# Design review: a nanobody against (+)-neomenthol dehydrogenase

The surface this nanobody covers on (+)-neomenthol dehydrogenase combines a largely hydrophobic helix face with a strand whose backbone is open to hydrogen bonding. A polar loop and parts of other helices border the site.

Target sequence: MSGDKYYGIKHVIEAMLPLLVASSDGRIVNVSSIVGKLRVLNEELRQELDDVENLTEERLDELLGKFLKDFEAGEAEARGWPTVLSAYKVSKTTMNSYSRILAKRHPELRVNCVHPGYVKTDMTLYSGVLTPAEGASNVTKVALLPAGGPTGTFFVMGEEEPFV

Starting nanobody: QVQLVESGGGLVQPGGSLRLSCAASGFLVEDNIMTWVRQAPGKGPEWIAVIYEDIILPRTDSTKGRFTISRDNAKNTLYLQMTSLKPEDTALYYCAKISIEEGGVIIEYRGPGTQVTVSS

Co-folded model of the target and the binder:
């Protein structure tokens, strides 16, 4: 689990933006997680990342870079990062924050985040509640919302939820 | 050797549903930018949706929210779920592995496609 996936995703979105903007109903769906809620972060980070009006992509990249340095040094907990599944939590909160910035920067697009549910996979040792098909259905519901629908929104198993 | 093989097409009545599959070999769908494209007779290719990592770029202006891209990484397979099919959806449907180049999006590999015909 690394920052390389985040930077790769940003690169793809940037390359695809001309096609999305040219479309009459351009959409981006971020398959996220419940741990993408900002409440998994300390209060200072939570307040900074929730201030979408003032949050910049440059600052978000800076925060991710700081996490990667602290994590590699074994200092993530000491520096106030999440303690359990820290890289995963930071990755998902970062992607949620990026999606919110993108939705604000491109009001013509529908940019939304979705938590598909706790899915049974090899990674979860088949302890999940949902099948892969059921998880995919939750993502599909968000992807195919009617035109003119929400943007900059977080959906948890089909229902709108706060980012915090 | 890269190979993409589509299946699941056929003749279906208006209002029907189909699930198209795209079995990939020689690379991992989970690591690559994947898309479905359709091409009706006498028309240019039309992209349907793109999937990469945790991002989906659905196209809803032409499909009216009736088509959904997904993948199963364990089976290295890409899917297109099609519902409420209409005669205008009649086309050859193919999956593709694409890349981003300086001049735009490039189809690196595509399959031969599977025909979907919607007719009463």
């Amino acid at each position: 689990m690394s920052g390389d996936k985040y930077y790769g995703i940003k690169h793809v979105i940037e390359a695809m933006l001309p096609l999305l903007v040219a479309s009459s109903d351009g959409r981006i769906v971020n398959v996220s997680s419940i741990v993408g809620k900002l409440r998994v972060l300390n209060e200072e980070l939570r307040q900074e990342l929730d201030d979408v009006e003032n949050l910049t992509e440059e600052r978000l990249d800076e925060l991710l870079g700081k996490f990667l340095k602290d994590f590699e040094a074994g200092e993530a907990e000491a520096r106030g990062w999440p303690t359990v599944l820290s890289a995963y939590k930071v990755s998902k909160t970062t992607m949620n924050s990026y999606s919110r910035i993108l939705a604000k920067r491109h009001p013509e697009l529908r940019v939304n985040c979705v938590h598909p549910g706790y899915v049974k996979t090899d990674m979860t040792l088949y302890s999940g509640v949902l099948t892969p098909a059921e998880g995919a259905s939750n993502v599909t519901k968000v992807a195919l919302l009617p035109a003119g629908g929400p943007t900059g929104t977080f959906f948890v198993m089909g229902e709108e939820e706060p980012f915090v | 050797q890269v190979q993409l093989v589509e299946s699941g097409g056929g003749l279906v009545q208006p209002g029907g549903s189909l699930r198209l599959s795209c079995a990939a070999s020689g690379f991992l769908v989970e690591d690559n930018i994947m898309t479905w494209v359709r091409q009706a007779p006498g028309k240019g290719p039309e992209w349907i949706a793109v999937i990469y990592e945790d991002i989906i770029l659905p196209r809803t202006d032409s499909t009216k929210g009736r088509f959904t891209i997904s993948r199963d990484n364990a089976k290295n397979t890409l899917y297109l779920q099609m519902t409420s099919l209409k005669p205008e959806d009649t086309a050859l449907y193919y999956c593709a592995k694409i890349s981003i180049e300086e001049g735009g999006v490039i189809i690196e590999y595509r399959g031969p496609g599977t025909q979907v015909t919607v007719s009463s």

All structures and binding outcomes here are computed, and none is measured. Residues are numbered sequentially along each chain, without an antibody numbering scheme.

At the start, the binder's CDR2 loop lies along the target strand from Arg27 to Val31 and reaches the helix carrying Ile9, Val12 and Met16. Each trial edits the best design so far, called the template.

## Trial 1: phenylalanine in place of Leu57

Swapped into CDR2, phenylalanine in place of Leu57 boosts predicted binding. Leucine touches the target's Met16 and Ile28. The ring keeps both and adds Val12, Ile13 and Leu20, while binder Val50 also comes against target Met16. The larger side chain probably fills the hydrophobic space between helix and strand more completely. This variant becomes the template.

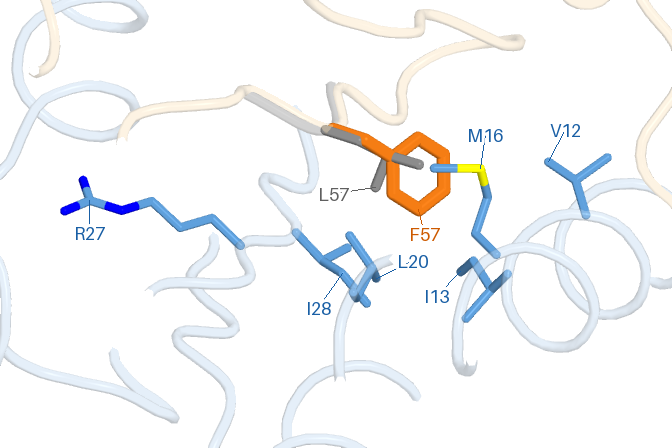
Phenylalanine (orange) in place of Leu57 (gray), with target Val12, Ile13, Met16, Leu20 and Ile28 (blue). Only one of the repeated predictions is pictured each time, with dashes for its possible hydrogen bonds; the discussion ignores those that don't recur across predictions.

## Trial 2: valine in place of Asp54

Modelling valine in place of Asp54 suggests far poorer binding. Aspartate forms a salt bridge with target Lys92 and a backbone hydrogen bond with Val31, whereas valine rests against target Ile9 and Asn30. The pose shifts, so that binder Glu53 and Ile55 take over the backbone bonds made by residues 54 and 56. A hydrophobic side chain here may pull the loop out of register. The template keeps Asp54.

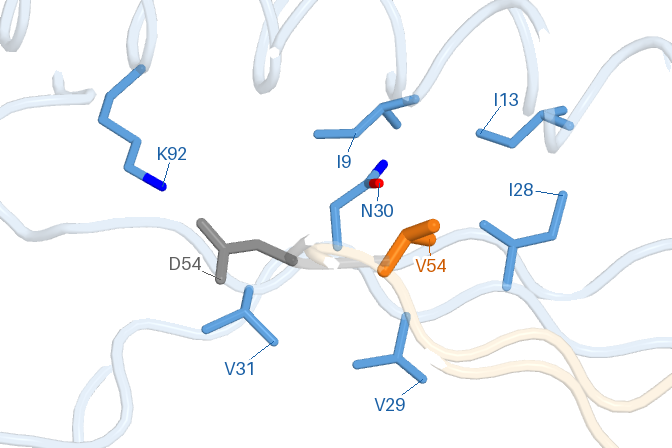
Valine in place of Asp54, with target Ile9, Asn30, Val31 and Lys92.

## Trial 3: glycine in place of Asp54

The variant with glycine in place of Asp54 is expected to keep roughly the template's affinity. Glycine gives up the salt bridge to target Lys92 and the packing against Val31, but retains the backbone bond to Val31. This suggests that strand pairing matters more here than charge. The edit is not carried forward.

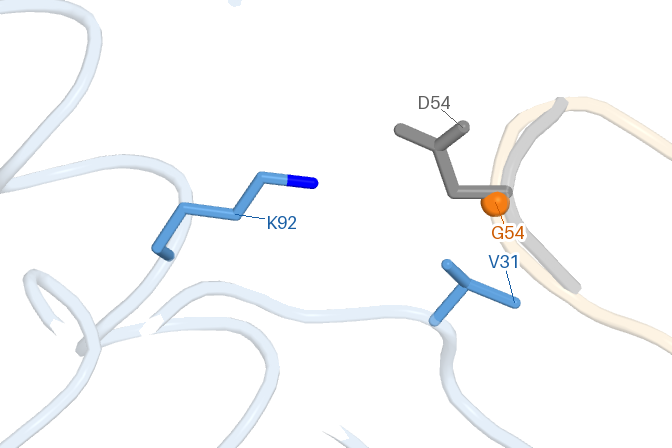
Glycine in place of Asp54, with target Val31 and Lys92.

## Trial 4: glutamate in place of Pro58

If the binder takes glutamate in place of Pro58, predicted binding stays about flat. This CDR2 proline sits against the target's Arg27, Val29 and Ala143. Glutamate loses that packing, but has the amide hydrogen proline lacks and forms a backbone bond with Arg27. Nearby, binder Thr60 trades its bond to target Arg27 for one to the Asp25 backbone, and binder Asp61 releases target Ser23. Gains and losses appear to cancel, and the template stands.

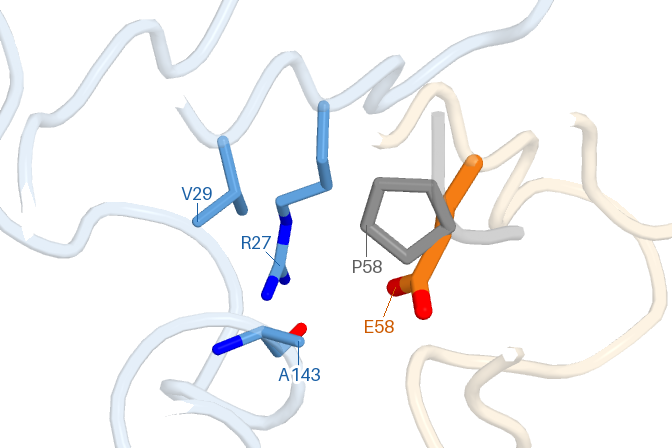
Glutamate in place of Pro58, with target Arg27, Val29 and Ala143.

## Trial 5: tryptophan in place of Glu53, lysine in place of Phe57

Taken together, tryptophan in place of Glu53 and lysine in place of Phe57 fall far below the template in predicted binding. In the template, Glu53 touches target Ile9 and Phe57 sits between helix and strand. The variant cannot be placed reliably on the target, so its contacts are unknown. Burying a charge where the ring was is a plausible cost, but neither edit is tested alone. Both are dropped.

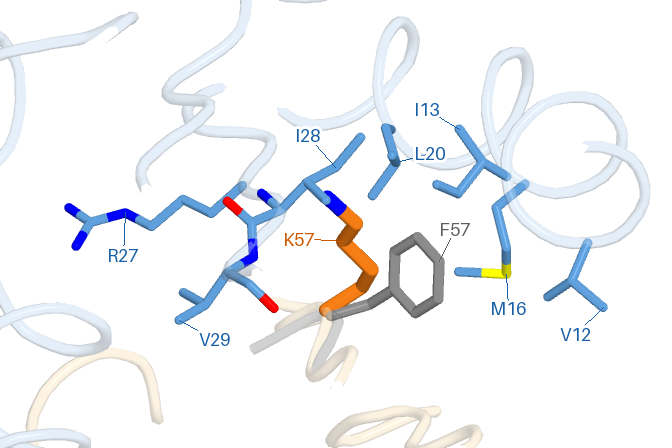
Lysine in place of Phe57, laid onto the template's pose, with target Val12, Ile13, Met16, Leu20 and Ile28.

## Trial 6: isoleucine in place of Val50, threonine in place of Ile56

This binder, carrying isoleucine in place of Val50 and threonine in place of Ile56, underperforms the template in modelled binding. Both CDR2 positions keep their contacts, 50 with target Met16 and 56 with the backbone of target Val29. The contacts therefore neither explain the loss nor assign it to one edit. The template is unchanged.

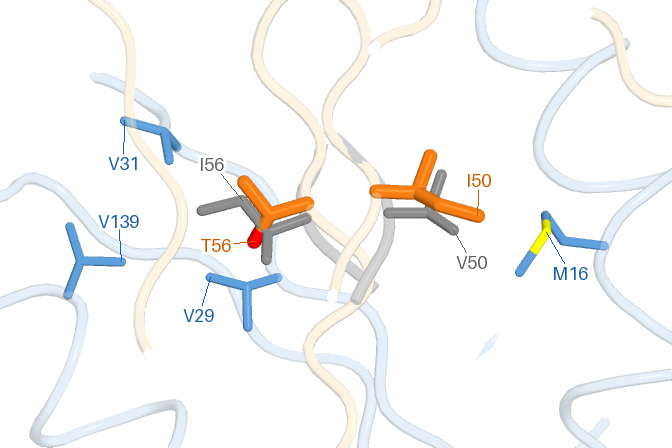
Isoleucine in place of Val50 and threonine in place of Ile56, with target Met16, Val29, Val31 and Val139.

## Trial 7: phenylalanine in place of Tyr52, aspartate in place of Glu53

Introduced into the template, phenylalanine in place of Tyr52 and aspartate in place of Glu53 impair predicted binding. The ring at 52 stays on target Ile9 and Val12 and adds Gly8. Aspartate keeps the contact with target Ile9 and gains a salt bridge to Lys5. Losing the tyrosine hydroxyl or shortening the acid might carry a cost, but the contacts show none. Neither edit is kept.

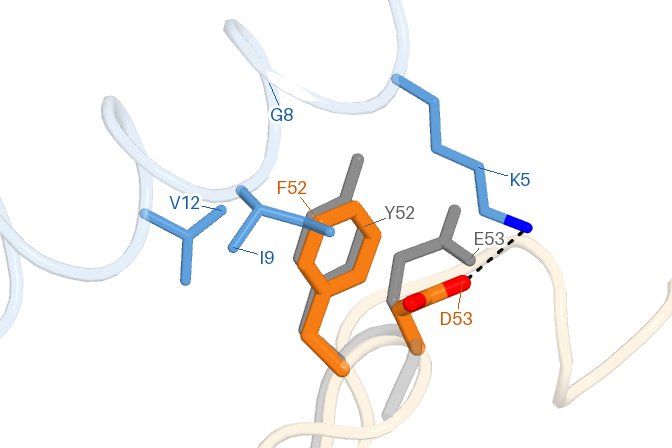
Phenylalanine in place of Tyr52 and aspartate in place of Glu53, with target Lys5, Gly8, Ile9 and Val12.

## Trial 8: alanine in place of Ile98, valine in place of Ile100

Computation on alanine in place of Ile98 and valine in place of Ile100 points to better binding. Position 98 has no stable target contact before or after. Ile100 touches target Ala15 and Met16, while valine covers His11, Val12 and Ala15, and binder Val105 now reaches target Ala15 and Met16. The smaller side chains may let CDR3 settle along the helix, although the credit cannot be divided between them. Both edits enter the template.

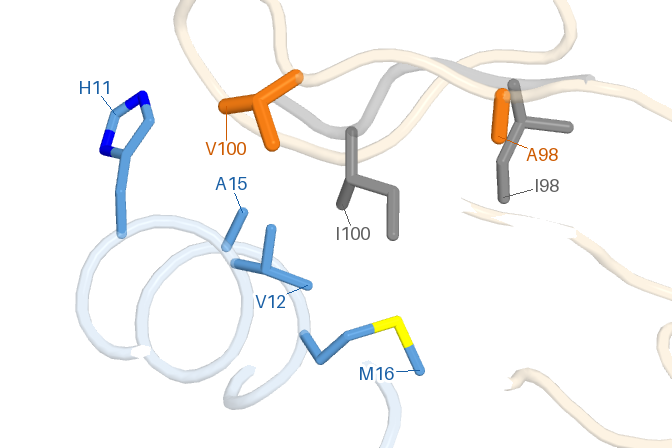
Alanine in place of Ile98 and valine in place of Ile100, with target His11, Val12, Ala15 and Met16.

## Trial 9: valine in place of Asp54, tyrosine in place of Phe57

The variant with valine in place of Asp54 and tyrosine in place of Phe57 is predicted to lose a great deal of affinity. Position 54 again leaves target Val31 and Lys92, this time for Ile9, Ile13 and Asn30, and the pose shifts. Tyrosine lies outside the hydrophobic patch that Phe57 occupies, against target Arg27 and Ala143. Valine alone shifts the loop in trial 2, so the tyrosine's own effect is uncertain. Both edits are set aside.

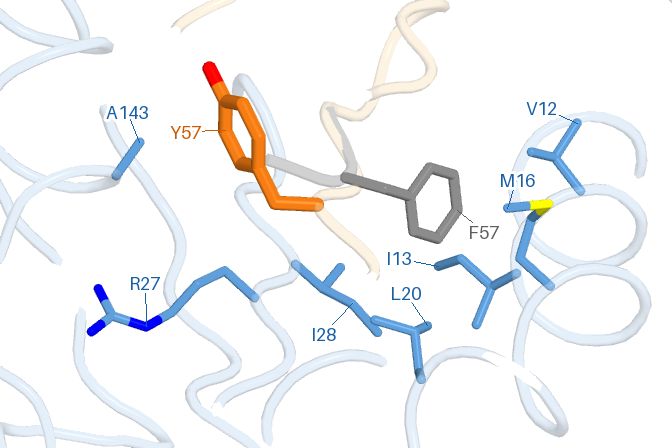
Tyrosine in place of Phe57, with target Val12, Met16, Arg27, Ile28 and Ala143.

## Trial 10: arginine in place of Gly104

With arginine in place of Gly104, computed binding goes up. Either residue only grazes target Ala15, and no new salt bridge appears, so the contacts leave the gain unexplained. One possibility is that replacing a flexible glycine steadies CDR3. Arg104 joins the template.

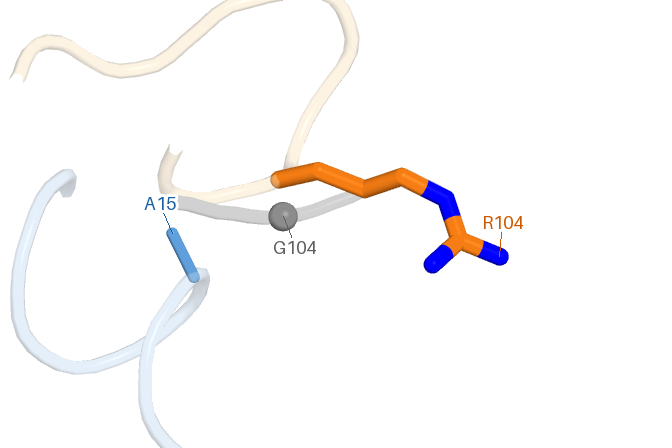
Arginine in place of Gly104, with target Ala15.

## Trial 11: phenylalanine in place of Val29, leucine in place of Pro58

As a pair, phenylalanine in place of the binder's Val29 and leucine in place of Pro58 roughly match the template in predicted binding. Position 29, in CDR1, makes no lasting target contact in either form. Leucine keeps proline's contacts with target Arg27 and Ala143, loses target Val29 and adds a backbone bond to Arg27. Binder Thr60 and Asp61 change their hydrogen bonds as in trial 4, apparently another even trade. The template stays.

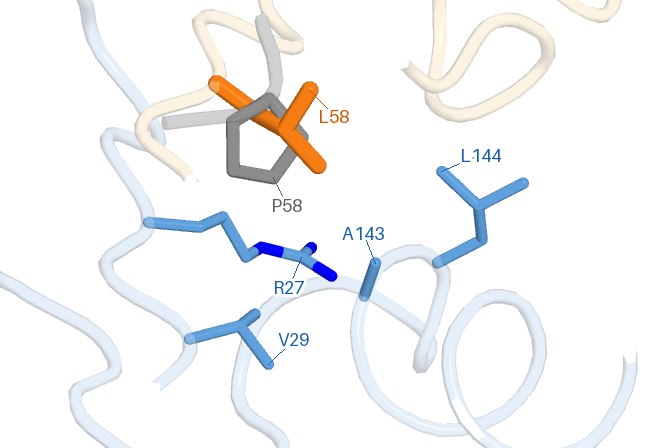
Leucine in place of Pro58, with target Arg27, Val29, Ala143 and Leu144.

## Trial 12: leucine in place of Val105

A binder carrying leucine in place of Val105 is about level with the template in modelled binding. Valine rests on target Ala15 and Met16, while leucine only brushes them. Close packing by this CDR3 residue thus seems to contribute little. Val105 is retained.

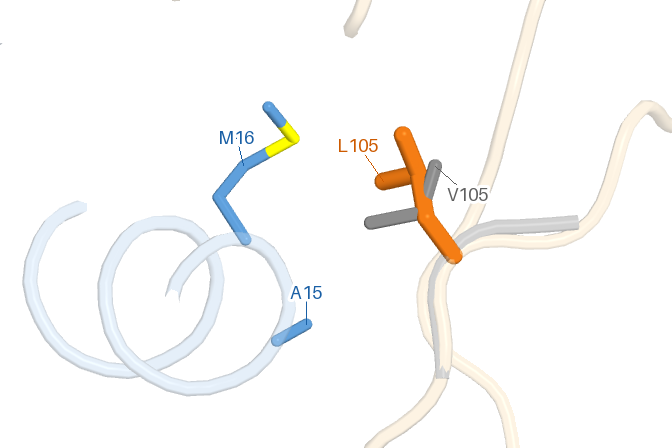
Leucine in place of Val105, with target Ala15 and Met16.

## Trial 13: leucine in place of Asp54

Swapped into the template, leucine in place of Asp54 sharply impairs predicted binding. Aspartate here forms salt bridges with target Lys5 and Lys92 and pairs with the Val31 backbone. Leucine turns instead to target Ile9, Ile13 and Asn30, and the strand pairing again slips onto binder Glu53 and Ile55. Binder Tyr52 loses target Val12, and binder Ile55 loses target Ile9 and Asn30. Like valine, leucine seems to compete for the site Ile55 normally fills, which glycine cannot do. The edit is dropped.

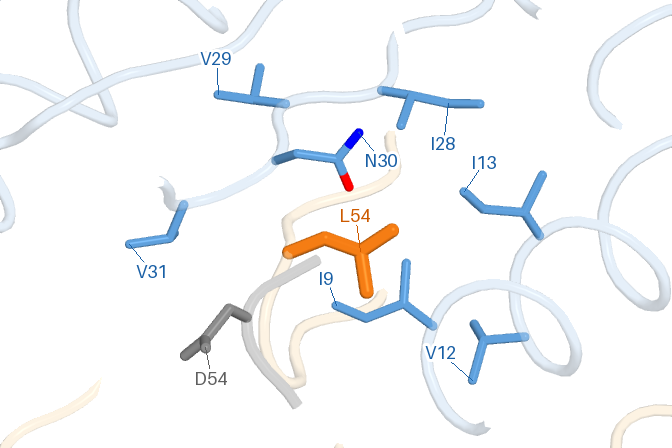
Leucine in place of Asp54, with target Ile9, Ile13, Val29, Asn30 and Val31.

## Trial 14: leucine in place of Ile33

Modelling leucine in place of Ile33 suggests essentially unchanged binding. Both isomers reach from CDR1 to target Val12, so this hydrophobic contact appears to accept either branching pattern. The template keeps Ile33.

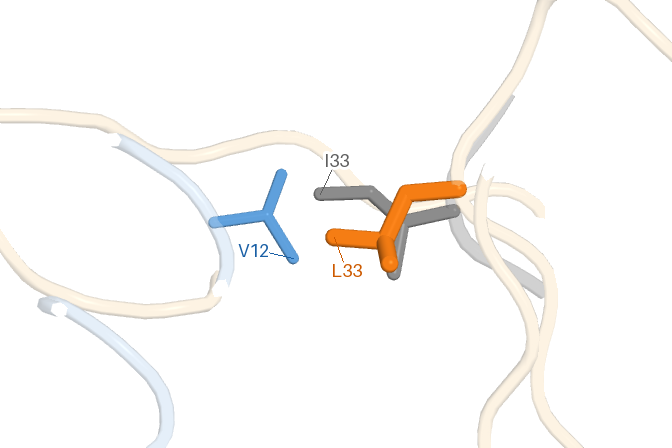
Leucine in place of Ile33, with target Val12.

## Trial 15: aspartate in place of Glu53, asparagine in place of Arg104

The variant with aspartate in place of Glu53 and asparagine in place of Arg104 is expected to hold about the same affinity. Aspartate keeps the contacts with target Lys5 and Ile9 and adds a salt bridge to Lys5. Asparagine, like arginine, hardly reaches target Ala15. Unless the edits offset each other, position 104 needs no positive charge and the new bridge adds little. Neither is adopted.

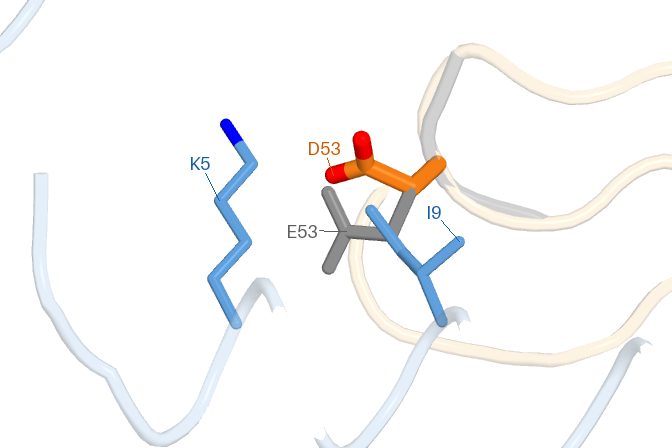
Aspartate in place of Glu53, with target Lys5 and Ile9.

## Trial 16: threonine in place of Ile56

If threonine in place of Ile56 is applied alone, predicted binding goes down. The backbone bond to target Val29 persists, and binder Thr60 gains one to the backbone of target Asp25, so no lost contact accounts for the drop. A polar hydroxyl may suit the nearby target valines less well than isoleucine does. This edit could also account for the loss in trial 6. Ile56 stays.

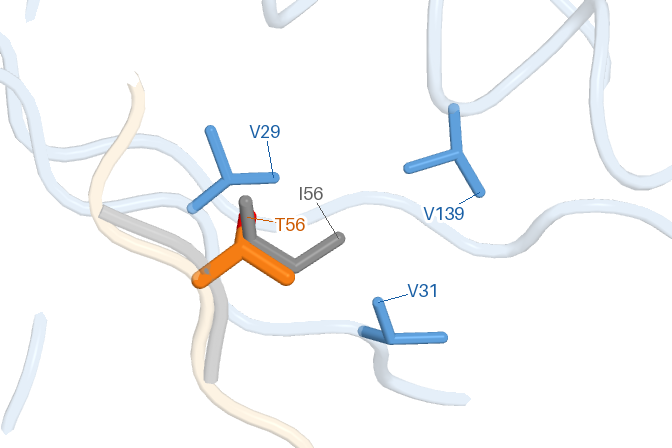
Threonine in place of Ile56, with target Val29, Val31 and Val139.

## Trial 17: leucine in place of Pro58

Set against the template, leucine in place of Pro58 comes out about equal in computed binding. As in trial 11, it exchanges packing on target Val29 for a backbone bond to Arg27. Binder Thr60 loses its bond to target Arg27 and engages Asp25 more closely, while binder Asp61 lets go of target Ser23. The exchange again appears balanced, and Pro58 remains.

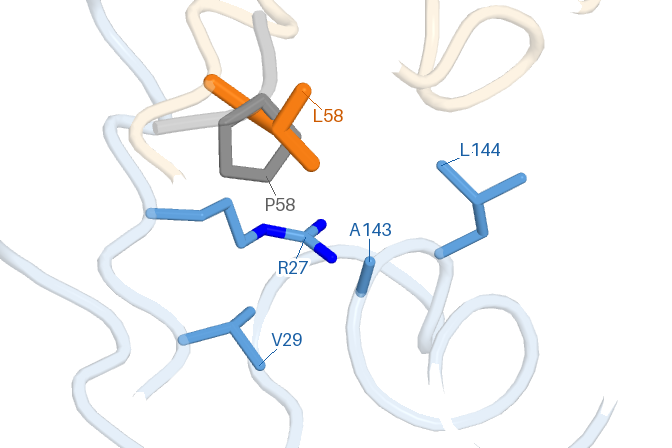
Leucine in place of Pro58, with target Arg27, Val29, Ala143 and Leu144.

## The resulting design

The best design is the template from trial 10, which is predicted to bind far better than the start. It carries phenylalanine in place of Leu57, alanine in place of Ile98, valine in place of Ile100 and arginine in place of Gly104, and its interface is modelled with confidence.

Final sequence: QVQLVESGGGLVQPGGSLRLSCAASGFLVEDNIMTWVRQAPGKGPEWIAVIYEDIIFPRTDSTKGRFTISRDNAKNTLYLQMTSLKPEDTALYYCAKASVEEGRVIIEYRGPGTQVTVSS

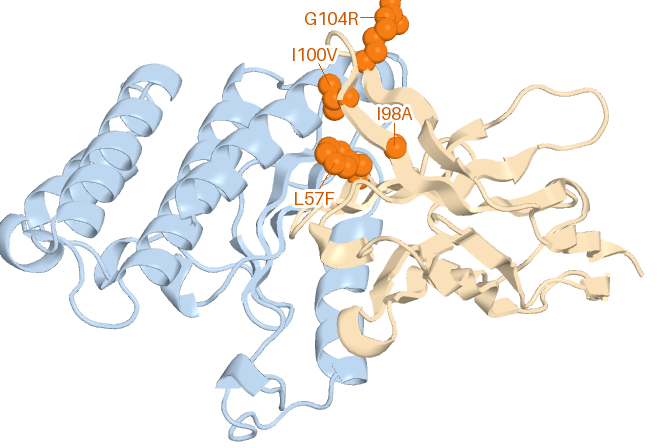
The whole final complex, with the target pale blue, the binder pale orange and side chains that differ from the start as orange spheres.

## What this target wants from a binder

The predictions favor a CDR2 that pairs with the target strand, binder position 54 to target Val31 and 56 to target Val29. They prefer phenylalanine at 57, between helix and strand, isoleucine over threonine at 56, and aspartate or glycine at 54. Binder Tyr52, Ile55 and either isoleucine or leucine at 33 cover the helix. In CDR3, they favor Ala98 and Val100 together, and arginine over glycine at 104, where asparagine may also serve. Positions 58 and 105 tolerate the replacements tried.

The clearest thing to avoid is a branched hydrophobic residue at 54, which shifts the modelled pairing each time. Lysine or tyrosine at 57 and phenylalanine at 52 are suspect, although each is tried only alongside another edit. Overall, the predictions favor strand register and hydrophobic fit over additional salt bridges.